# Nanobody design against an Acidimicrobiales DUF1499 domain-containing protein

Target sequence: MASGTVSTQRRISIAAPVDAAAAHVRAALTAQGGTPADDPTGISAKYGSQVLLRLIGGWFIPASKFPMKATASLVPTATGTDVVLDVSDAMGVGVKAGIKGKYERGVTELADALAARLAG

Starting nanobody, numbered sequentially rather than by an antibody scheme: QVQLQESGGGLVQAGGSLRLSCVASGRTSGLDTMVWFRQAPGKERKFVAAIRGEGTKYAESVKGRFTISRDNAKNTVHLQMNSLKPEDTAVYYCHSFDSILNRDYWGKGTQVTVSS

Predicted starting complex, target first:
């Protein structure tokens, strides 16, 4: 059980077939500053900086710079495609004490921004 | 946009001192944290010091010798470097985050050379 991982999830319905929805997902990830990549479960992008967090510290950097990974899983439906968007910390090994709340804000804000782009 | 301009670098003997300045210009209202990095030839860019509000952070290798400070009225950050060593030789870069626009800014760098 990987307790201590910060994550959140959103589900967005797109009235488009899976390939068009995938293009929309890639555009949203890119517009938010990520570089889309494919993996077996969906389309992902990394955000933030391990260097800034580990060397400078979470108090000094904005929540948006905390290392995070967004993964969009596309599920075809009768009326289009559902996008299951998971945003989680990508800190890896390390202690979140004192920064967990800020990490949660960063993950939530990224998820909300991506969901808004996908819903628009 | 924001431009960051460093100054104050030069050649100094070991044990000497230098004071670097970084002036921020343009739309600076979102610049909460100012950071100094340095890069020696053939090496990766490394963190030196950061300032946000009244809080400061230093790399272990410079703690006690370097002091970061900020003059918000002039949009300027300083790095006072004392007891300089040859291993402090590097190009020093000013860096900042724009939390409003979610963008990073880098200065062009200023060379510091410490001779033995």

Every structure and every verdict on binding here comes from computation, not from experiment.

## Around the target's Phe60 and Pro62

The starting nanobody serves as the reference, the best design so far. The first mutant has isoleucine in place of Val35 in CDR1 and phenylalanine in place of Gly55 in CDR2. The valine only grazes the target's Ile56, and the glycine skirts its Trp59 and Phe60. Predicted binding is essentially unchanged, so the reference stays. Both larger side chains now pack against those same neighbours, and the binder's Ala50 meets the target's Phe60. There seems to be room for hydrophobic bulk here, but filling it brings no net gain.

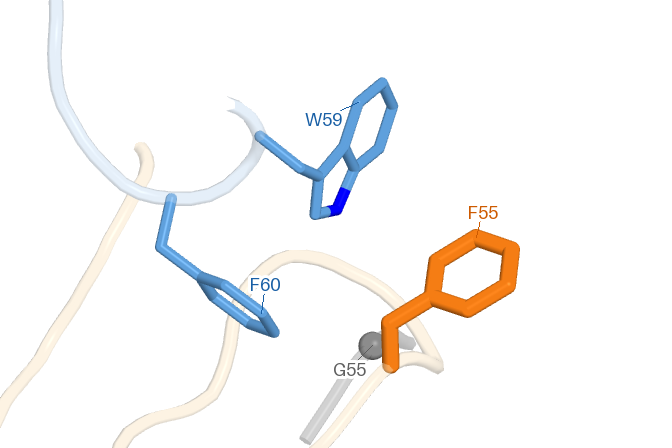
Phenylalanine in place of Gly55 beside the target's Trp59 and Phe60, with the old side chain gray, the new one orange and target residues blue. Each close-up shows one of several predicted models, with close polar atoms joined by dashes; the text follows the consensus of the predictions, so the two can differ.

The second mutant combines leucine in place of Val35, near the target's Ile56, with tyrosine in place of Phe97, a CDR3 ring that rests on the target's Leu52, Ile61, Pro62 and Lys65. It is predicted to bind about as well as the reference and is not kept. The leucine packs on the target's Ile56, and the binder's Ala50 again reaches Phe60. Tyrosine gives up Leu52 but holds the ring's other partners, suggesting that this pose tolerates an added hydroxyl.

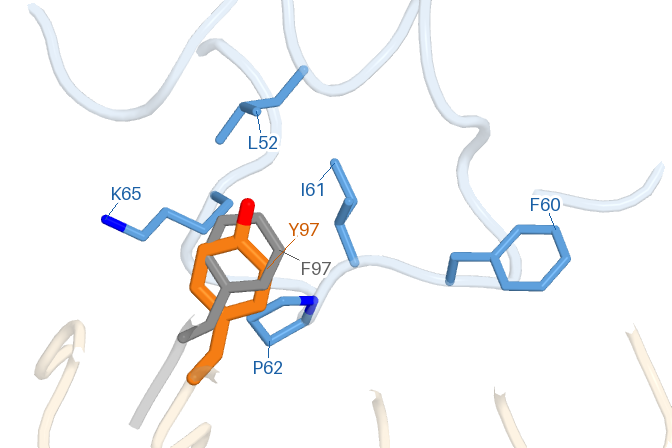
Tyrosine in place of Phe97, with the target's Leu52, Phe60, Ile61, Pro62 and Lys65.

Next come valine in place of Ile51, which lightly brushes the target's Phe60, and proline in place of Phe97, the ring lying across the target's Leu52 and Pro62. The pair is predicted to diminish binding and is discarded. No reliable pose emerges. Proline cannot cover the surface that an aromatic ring does and also constrains the backbone, which makes it the likelier cause, although the swaps are not tested apart.

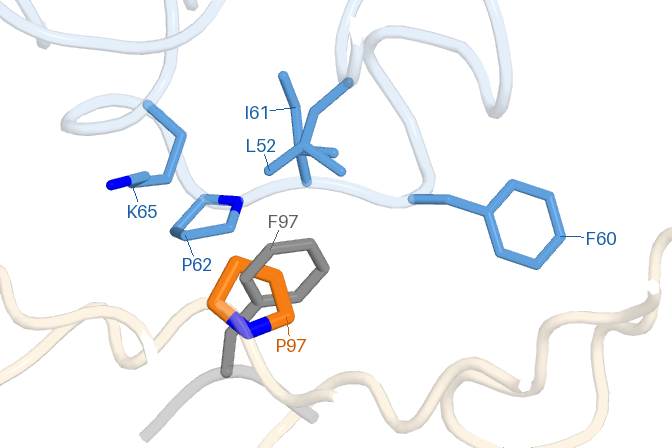
Proline in place of Phe97, with the target's Leu52, Phe60, Ile61, Pro62 and Lys65.

The fourth mutant carries serine in place of Arg52 and leucine in place of Ile100. The arginine hydrogen-bonds to the backbone of the target's Trp59 and packs on Trp59 and Phe60, but also lies near the positively charged Lys102 of the target. The isoleucine has no lasting contact. This mutant is predicted to bind far more tightly and becomes the reference.

The new side chains themselves do little, with Ser52 just reaching the target's Phe60 and Leu100 its Gly33, but the whole nanobody shifts. Its Asp32 gains a salt bridge and its Thr33 a hydrogen bond to the target's Lys65, while its Phe37 settles on the target's Val51. In exchange, the binder's Thr33 leaves Phe60 and its Lys57 stops packing on Ile56. Removing a long side chain and its charge repulsion may permit the better seating, though a contribution from Leu100 cannot be excluded.

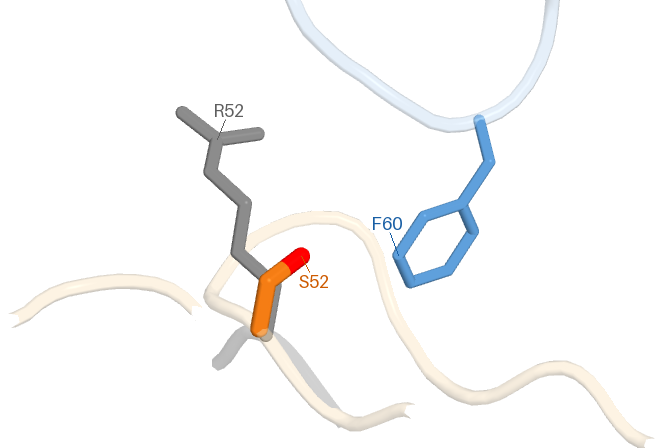
Serine in place of Arg52 near the target's Phe60, with the old binder superposed on the new pose.

## The target's Lys65 and the surface from Gly33 to Leu52

The fifth mutant has lysine in place of Asp32, the salt-bridge partner of the target's Lys65, and threonine in place of Ser99, which makes no steady contact. Together they are predicted to diminish binding sharply, and the reference stands. The complex cannot be placed with confidence. Charge reversal is the natural suspect, since it sets one lysine against another where there was attraction.

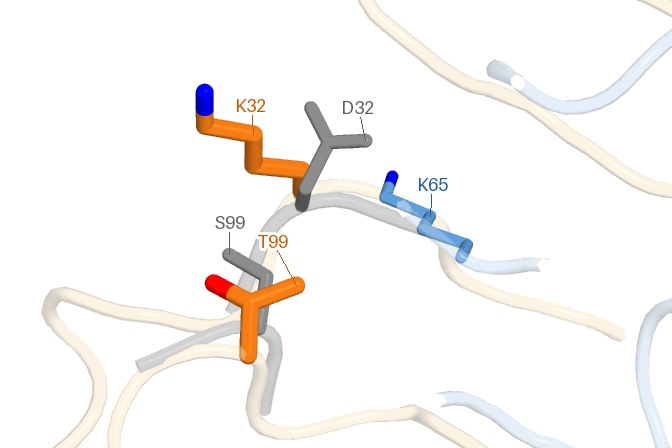
Threonine in place of Ser99 and lysine in place of Asp32, with the target's Lys65 and the mutant overlaid on the earlier pose.

In CDR3, the next mutant puts leucine in place of Asn102 and tyrosine in place of Arg103. The asparagine hydrogen-bonds to the backbone of the target's Gly33 and Gly48 and packs on its Tyr47, whereas the arginine has no regular partner. Much weaker binding is predicted, and neither swap is retained. There is no dependable pose to inspect. Leucine is close to asparagine in size but has no polar group, so it probably leaves the target's backbone unsatisfied.

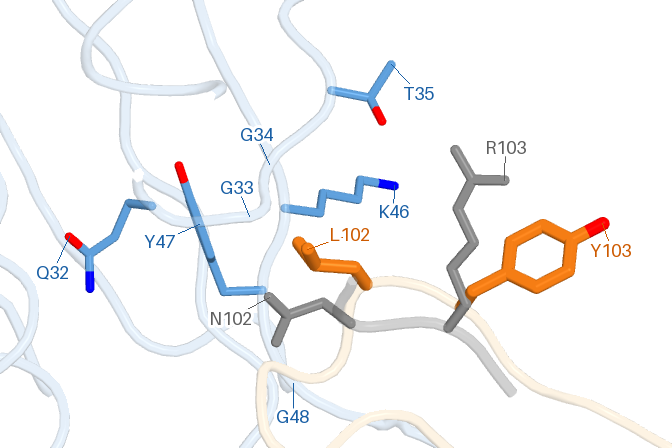
Leucine in place of Asn102 and tyrosine in place of Arg103, overlaid on the earlier pose beside the target's Gln32 to Thr35 and Lys46 to Gly48.

The seventh mutant pairs valine in place of Ser52, at the edge of the target's Phe60, with proline in place of Asp104, which hydrogen-bonds to the target's Ser49 and packs on its Val51. It is predicted to bind more weakly and is set aside. Valine does pack on the target's Phe60 and Pro62. The binder's Thr33 trades its hydrogen bond to Lys65 for packing, while its Phe97 backbone and Ser99 form hydrogen bonds to the target's Lys65 and Ser64, respectively. However, proline makes no steady contact, and the binder's His95 comes off the target's Val51 and Leu52. Losing this hold on the helix plausibly outweighs the gains.

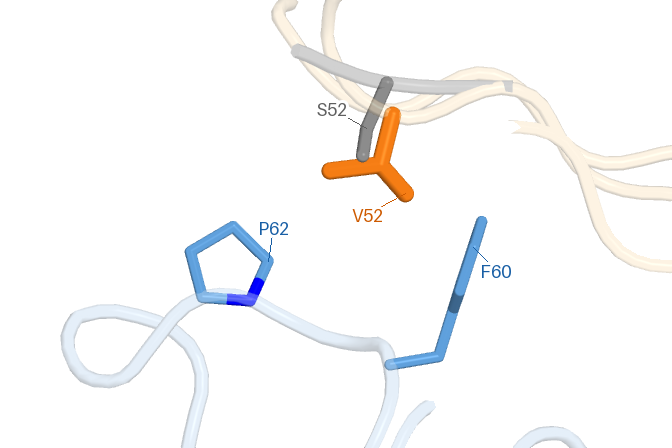
Valine in place of Ser52 by the target's Phe60 and Pro62, with the old binder superposed on the new pose.

## The target's helix from Val51 to Ile56 and its flanking loops

Leucine in place of Ala50 and aspartate in place of Phe97 make up the eighth mutant. The alanine packs on the target's Phe60, and in the shifted pose the phenylalanine lies on the target's Gly48, Ser49, Leu52 and Lys65. The swaps are predicted to diminish binding greatly and are dropped. No convincing complex forms in the model. Although aspartate could in principle pair with Lys65, it replaces a broad nonpolar surface with a charge that is costly to bury. Leucine may also crowd the target's Phe60.

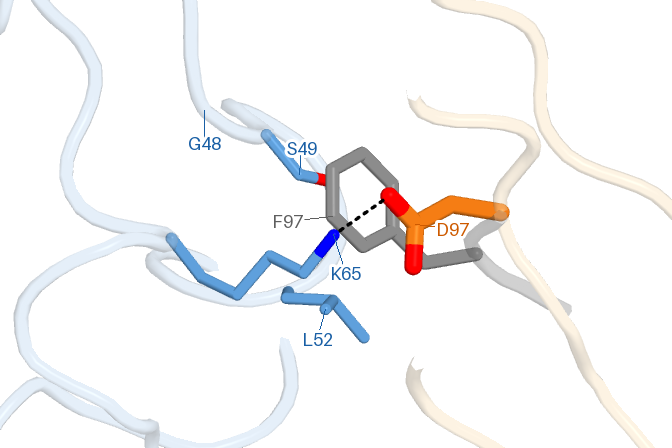
Aspartate in place of Phe97, with the target's Gly48, Ser49, Leu52 and Lys65.

The ninth mutant has tryptophan in place of Phe97, in that same site, and arginine in place of Lys57, which hydrogen-bonds to the backbone of the target's Ile56 and packs on its Phe60. It is predicted to bind far more weakly, leaving the reference as it is. The pose is unresolved. Both swaps preserve chemical class while adding bulk, so a poor steric fit at either site could be responsible.

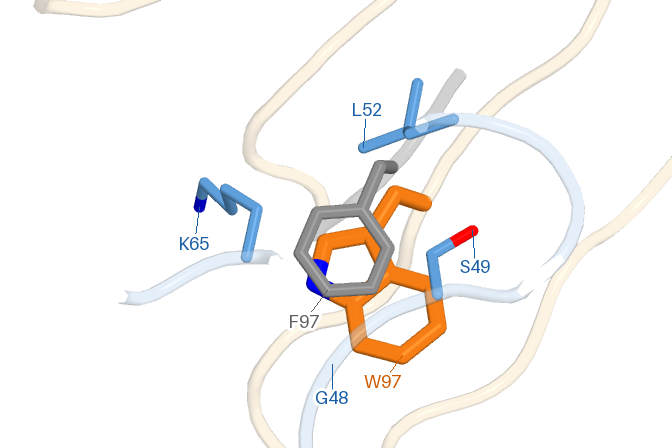
Tryptophan in place of Phe97, with the target's Gly48, Ser49, Leu52 and Lys65.

Arginine in place of Lys57, the residue bonded to the target's Ile56 backbone, is then combined with proline in place of Arg103, which has no stable contact. Predicted binding falls steeply, and the mutant is rejected. Again no trustworthy pose appears. The recurrence casts suspicion on arginine, whose flat guanidinium group may not fit where lysine's amine does, but proline could independently distort CDR3.

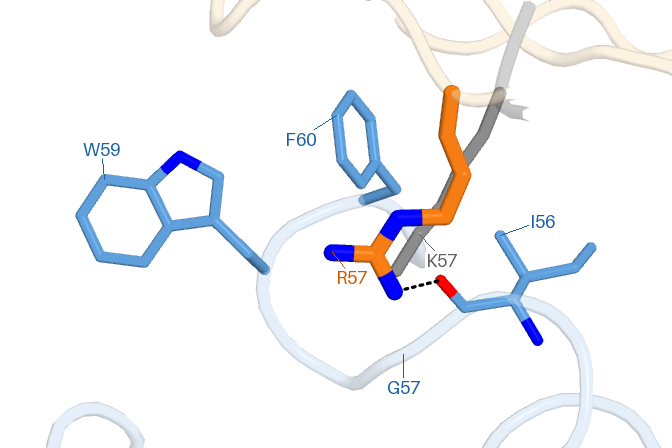
Arginine in place of Lys57, with the target's Ile56, Gly57, Trp59 and Phe60.

The eleventh mutant joins serine in place of Gly55, which is in marginal contact with the target's Phe60, to tryptophan in place of Phe97, over the target's Leu52 and Lys65. This combination is predicted to diminish binding severely and is not adopted. It yields no confident placement. Position 55 accepts even phenylalanine in the starting pose, and tryptophan has now lost with different partners, so an oversized ring at 97 is the simpler, though unproven, explanation.

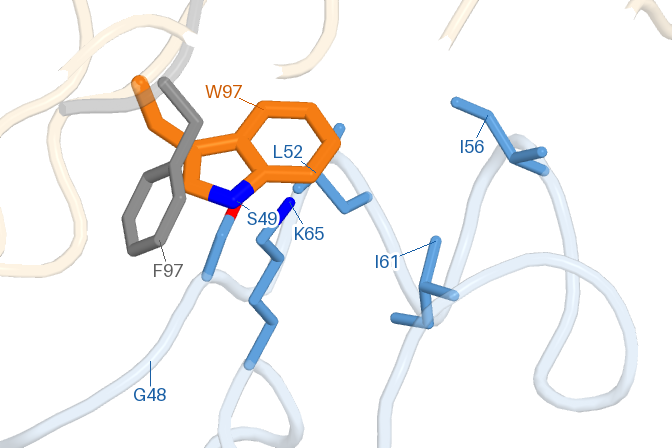
Tryptophan in place of Phe97, overlaid on the earlier pose with the target's Gly48, Ser49, Leu52, Ile56, Ile61 and Lys65.

## Where CDR2 and CDR3 meet the target's loops

The twelfth mutant has lysine in place of Ile51, which makes no steady contact in this pose, and threonine in place of Ser52, which only skims the target's Phe60. The pair is predicted to boost binding, and this mutant becomes the reference. Lys51 stays clear of the target, while Thr52 packs on Phe60. Threonine's extra methyl group probably fills a small gap, although an indirect effect of the lysine is possible. The similarly shaped valine also reaches this ring, so its earlier loss may owe more to the accompanying proline.

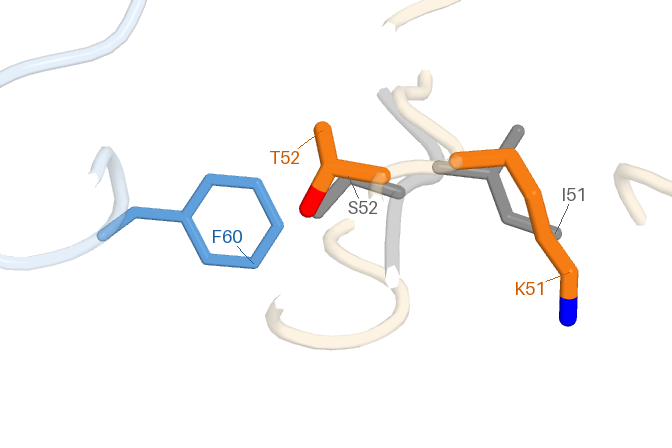
Threonine in place of Ser52 and lysine in place of Ile51, with the target's Phe60.

The next swaps are aspartate in place of Thr56 and arginine in place of Leu100, residues that lightly touch the target's Phe60 and Gly33, respectively. The mutant is predicted to bind much more weakly and is not carried forward. Aspartate makes no lasting contact, and arginine still only grazes Gly33. Farther away, the binder's Thr33 loses its hydrogen bond to the target's Lys65, and its Phe37 leaves the target's Val51. The new charges may unsettle the pose, but the local contacts do not show how.

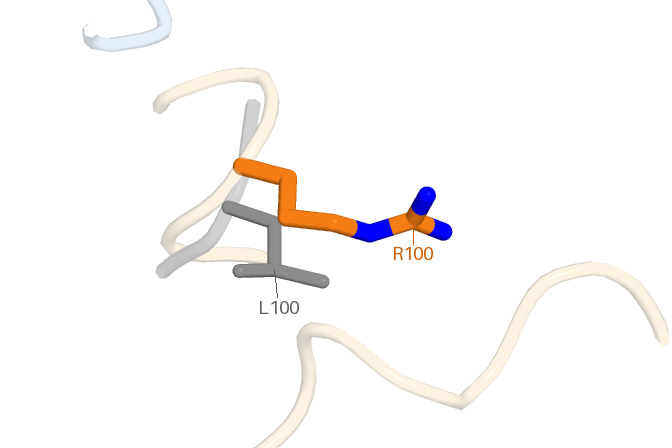
Arginine in place of Leu100, with no target residue near enough to be drawn.

The fourteenth mutant places isoleucine in place of Leu101 and serine in place of Asn102. The leucine sits at the fringe of the target's Gly33, while the asparagine bonds to the backbone of Gly33 and Gly48 and rests on Tyr47. Tighter binding is predicted, and both swaps enter the reference. Ile101 brushes the target's Gly33 and Thr35. Ser102 preserves the asparagine's contacts and adds a hydrogen bond between its own backbone and that of Gly33. A shorter polar side chain may let the main chains approach more closely, though the credit belongs to the pair.

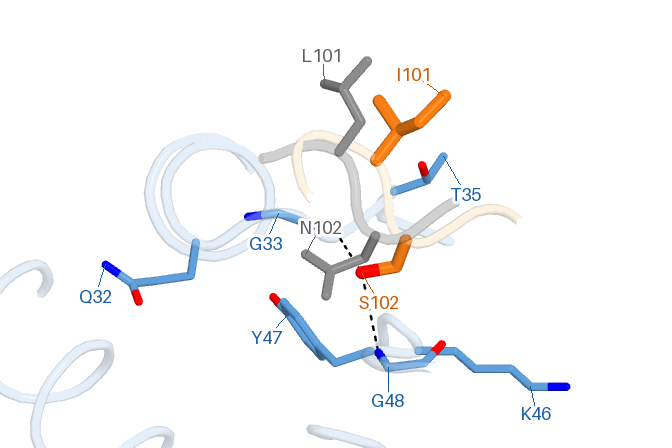
Serine in place of Asn102 and isoleucine in place of Leu101, with the target's Gln32, Gly33, Thr35 and Lys46 to Gly48.

## Across the binding face, from the target's Gly33 to Lys65

The fifteenth mutant has arginine in place of Lys57 and arginine in place of His95. The lysine now packs on the target's Ile56 and Phe60 while bonding to the Ile56 backbone, and the histidine lies against the target's Val51 and Leu52. A large drop in binding is predicted, so the reference is unchanged. The model offers no reliable pose. A long, charged side chain at 95 seems ill suited to those aliphatic residues, and arginine at 57 has now appeared in losing mutants with each of its partners.

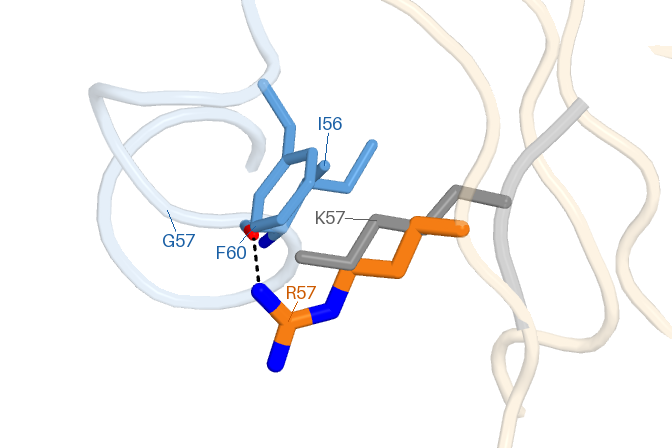
Arginine in place of Lys57, with the target's Ile56, Gly57 and Phe60.

Glycine in place of Asp32 is next paired with asparagine in place of Ser102. The aspartate forms a salt bridge with the target's Lys65, and the serine engages the target's Gly33, Tyr47 and Gly48. These swaps are predicted to diminish binding markedly and are abandoned. Glycine has no steady contact, asparagine lacks the main-chain hydrogen bond to Gly33, and the binder's Thr33 no longer packs on the target's Leu52. Because asparagine serves adequately in earlier references, the missing salt bridge probably accounts for much of the loss.

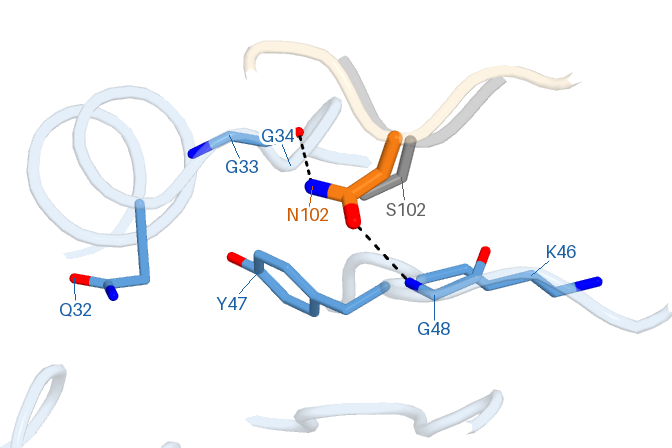
Asparagine in place of Ser102, with the target's Gln32 to Gly34 and Lys46 to Gly48.

The seventeenth mutant carries valine in place of Ser99, which just reaches the target's Gly33, and proline in place of Leu100, which brushes the target's Thr30, Gly33 and Gly34. It is predicted to bind far more weakly and is passed over. The light contacts persist, with valine also grazing the target's Lys65, so they do not explain the result. A branched residue followed by proline may restrict the shape of CDR3.

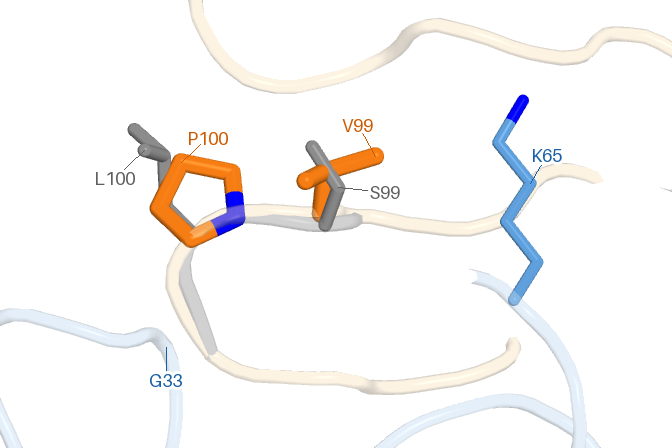
Proline in place of Leu100 and valine in place of Ser99, with the target's Gly33 and Lys65.

Another mutant has lysine in place of Glu54 and glutamate in place of Ser99. Glu54 packs on the target's Pro62 and forms a salt bridge with its Lys65, while Ser99 lies at the margin of its Gly33. The prediction is for much weaker binding, and the reference holds. No credible pose is found. As at position 32, lysine probably turns attraction to Lys65 into repulsion, and an acid at 99 does not rescue the mutant.

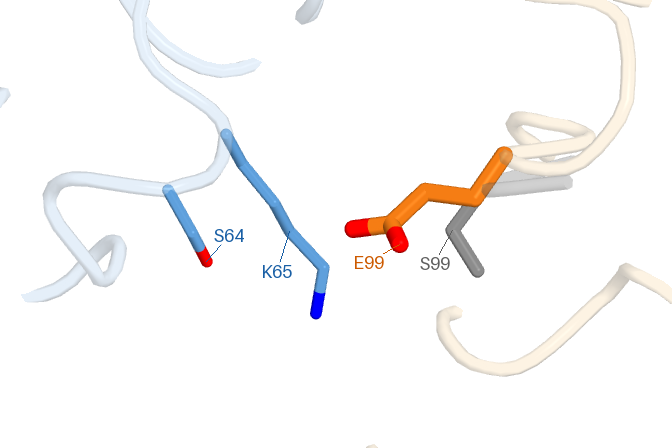
Glutamate in place of Ser99, overlaid on the earlier pose with the target's Ser64 and Lys65.

The nineteenth mutant combines tyrosine in place of Ser102, which nestles against the target's Gly33, Tyr47 and Gly48, with asparagine in place of Asp104, which bonds to the target's Ser49 and packs on its Val51. The pair is predicted to diminish binding drastically and is not kept. Its pose remains uncertain. Tyrosine is probably too large for a site so close to the target's backbone, and neutral asparagine may be a poorer partner for Ser49.

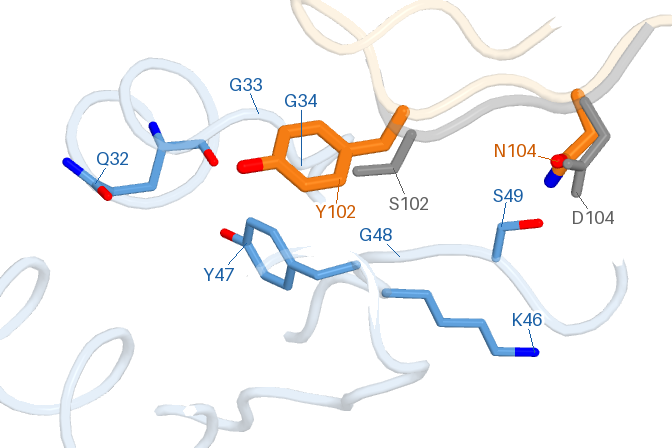
Tyrosine in place of Ser102 and asparagine in place of Asp104, overlaid on the earlier pose with the target's Gln32 to Gly34 and Lys46 to Ser49.

## The interface as a whole

The best design is the fourteenth mutant, which differs from the start by Lys51, Thr52, Leu100, Ile101 and Ser102. It has a confidently modelled interface and is predicted to bind far more tightly than the starting nanobody.

Its sequence is: QVQLQESGGGLVQAGGSLRLSCVASGRTSGLDTMVWFRQAPGKERKFVAAKTGEGTKYAESVKGRFTISRDNAKNTVHLQMNSLKPEDTAVYYCHSFDSLISRDYWGKGTQVTVSS

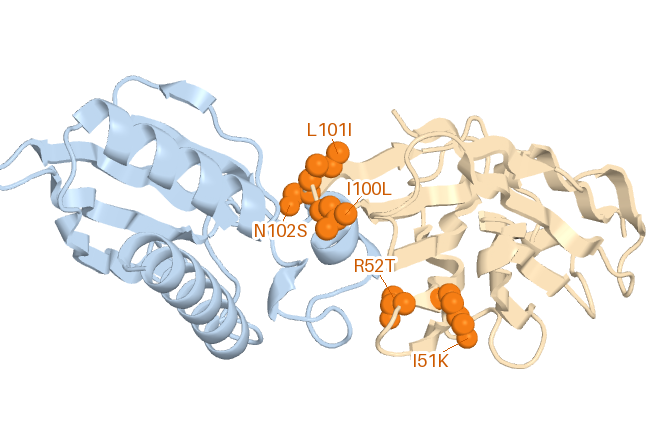
The final complex, with the target pale blue, the binder pale orange and the side chains that differ from the start as orange spheres.

The predictions favor a binder that covers the target's helical Val51, Leu52, Leu55 and Ile56 with aromatic and other uncharged side chains. The nanobody does so with Thr33, Val35, Phe37, Phe47, His95, Phe97 and Trp106. At position 97 phenylalanine is the best-supported choice, with tyrosine tolerated in the starting pose.

Polar contacts surround this core. The target's Lys65 is best met by acids at binder positions 32 and 54, its Ser49 by aspartate at 104, and its Ile56 backbone by lysine at 57. The backbone of its Gly33 and Gly48 suits a small polar residue at 102, preferably serine alongside Ile101. Beside its Phe60, a compact residue such as threonine at 52 is favored over arginine.

The predictions argue against lysine facing the target's Lys65, removal of the acid at binder position 32, arginine at 57 or 95, and hydrophobic or bulky residues at 102. They also disfavor tryptophan or aspartate at 97, new charges at 56 and 100, and proline at the CDR3 positions tried. Because every mutant carries paired swaps, each of these preferences remains an inference.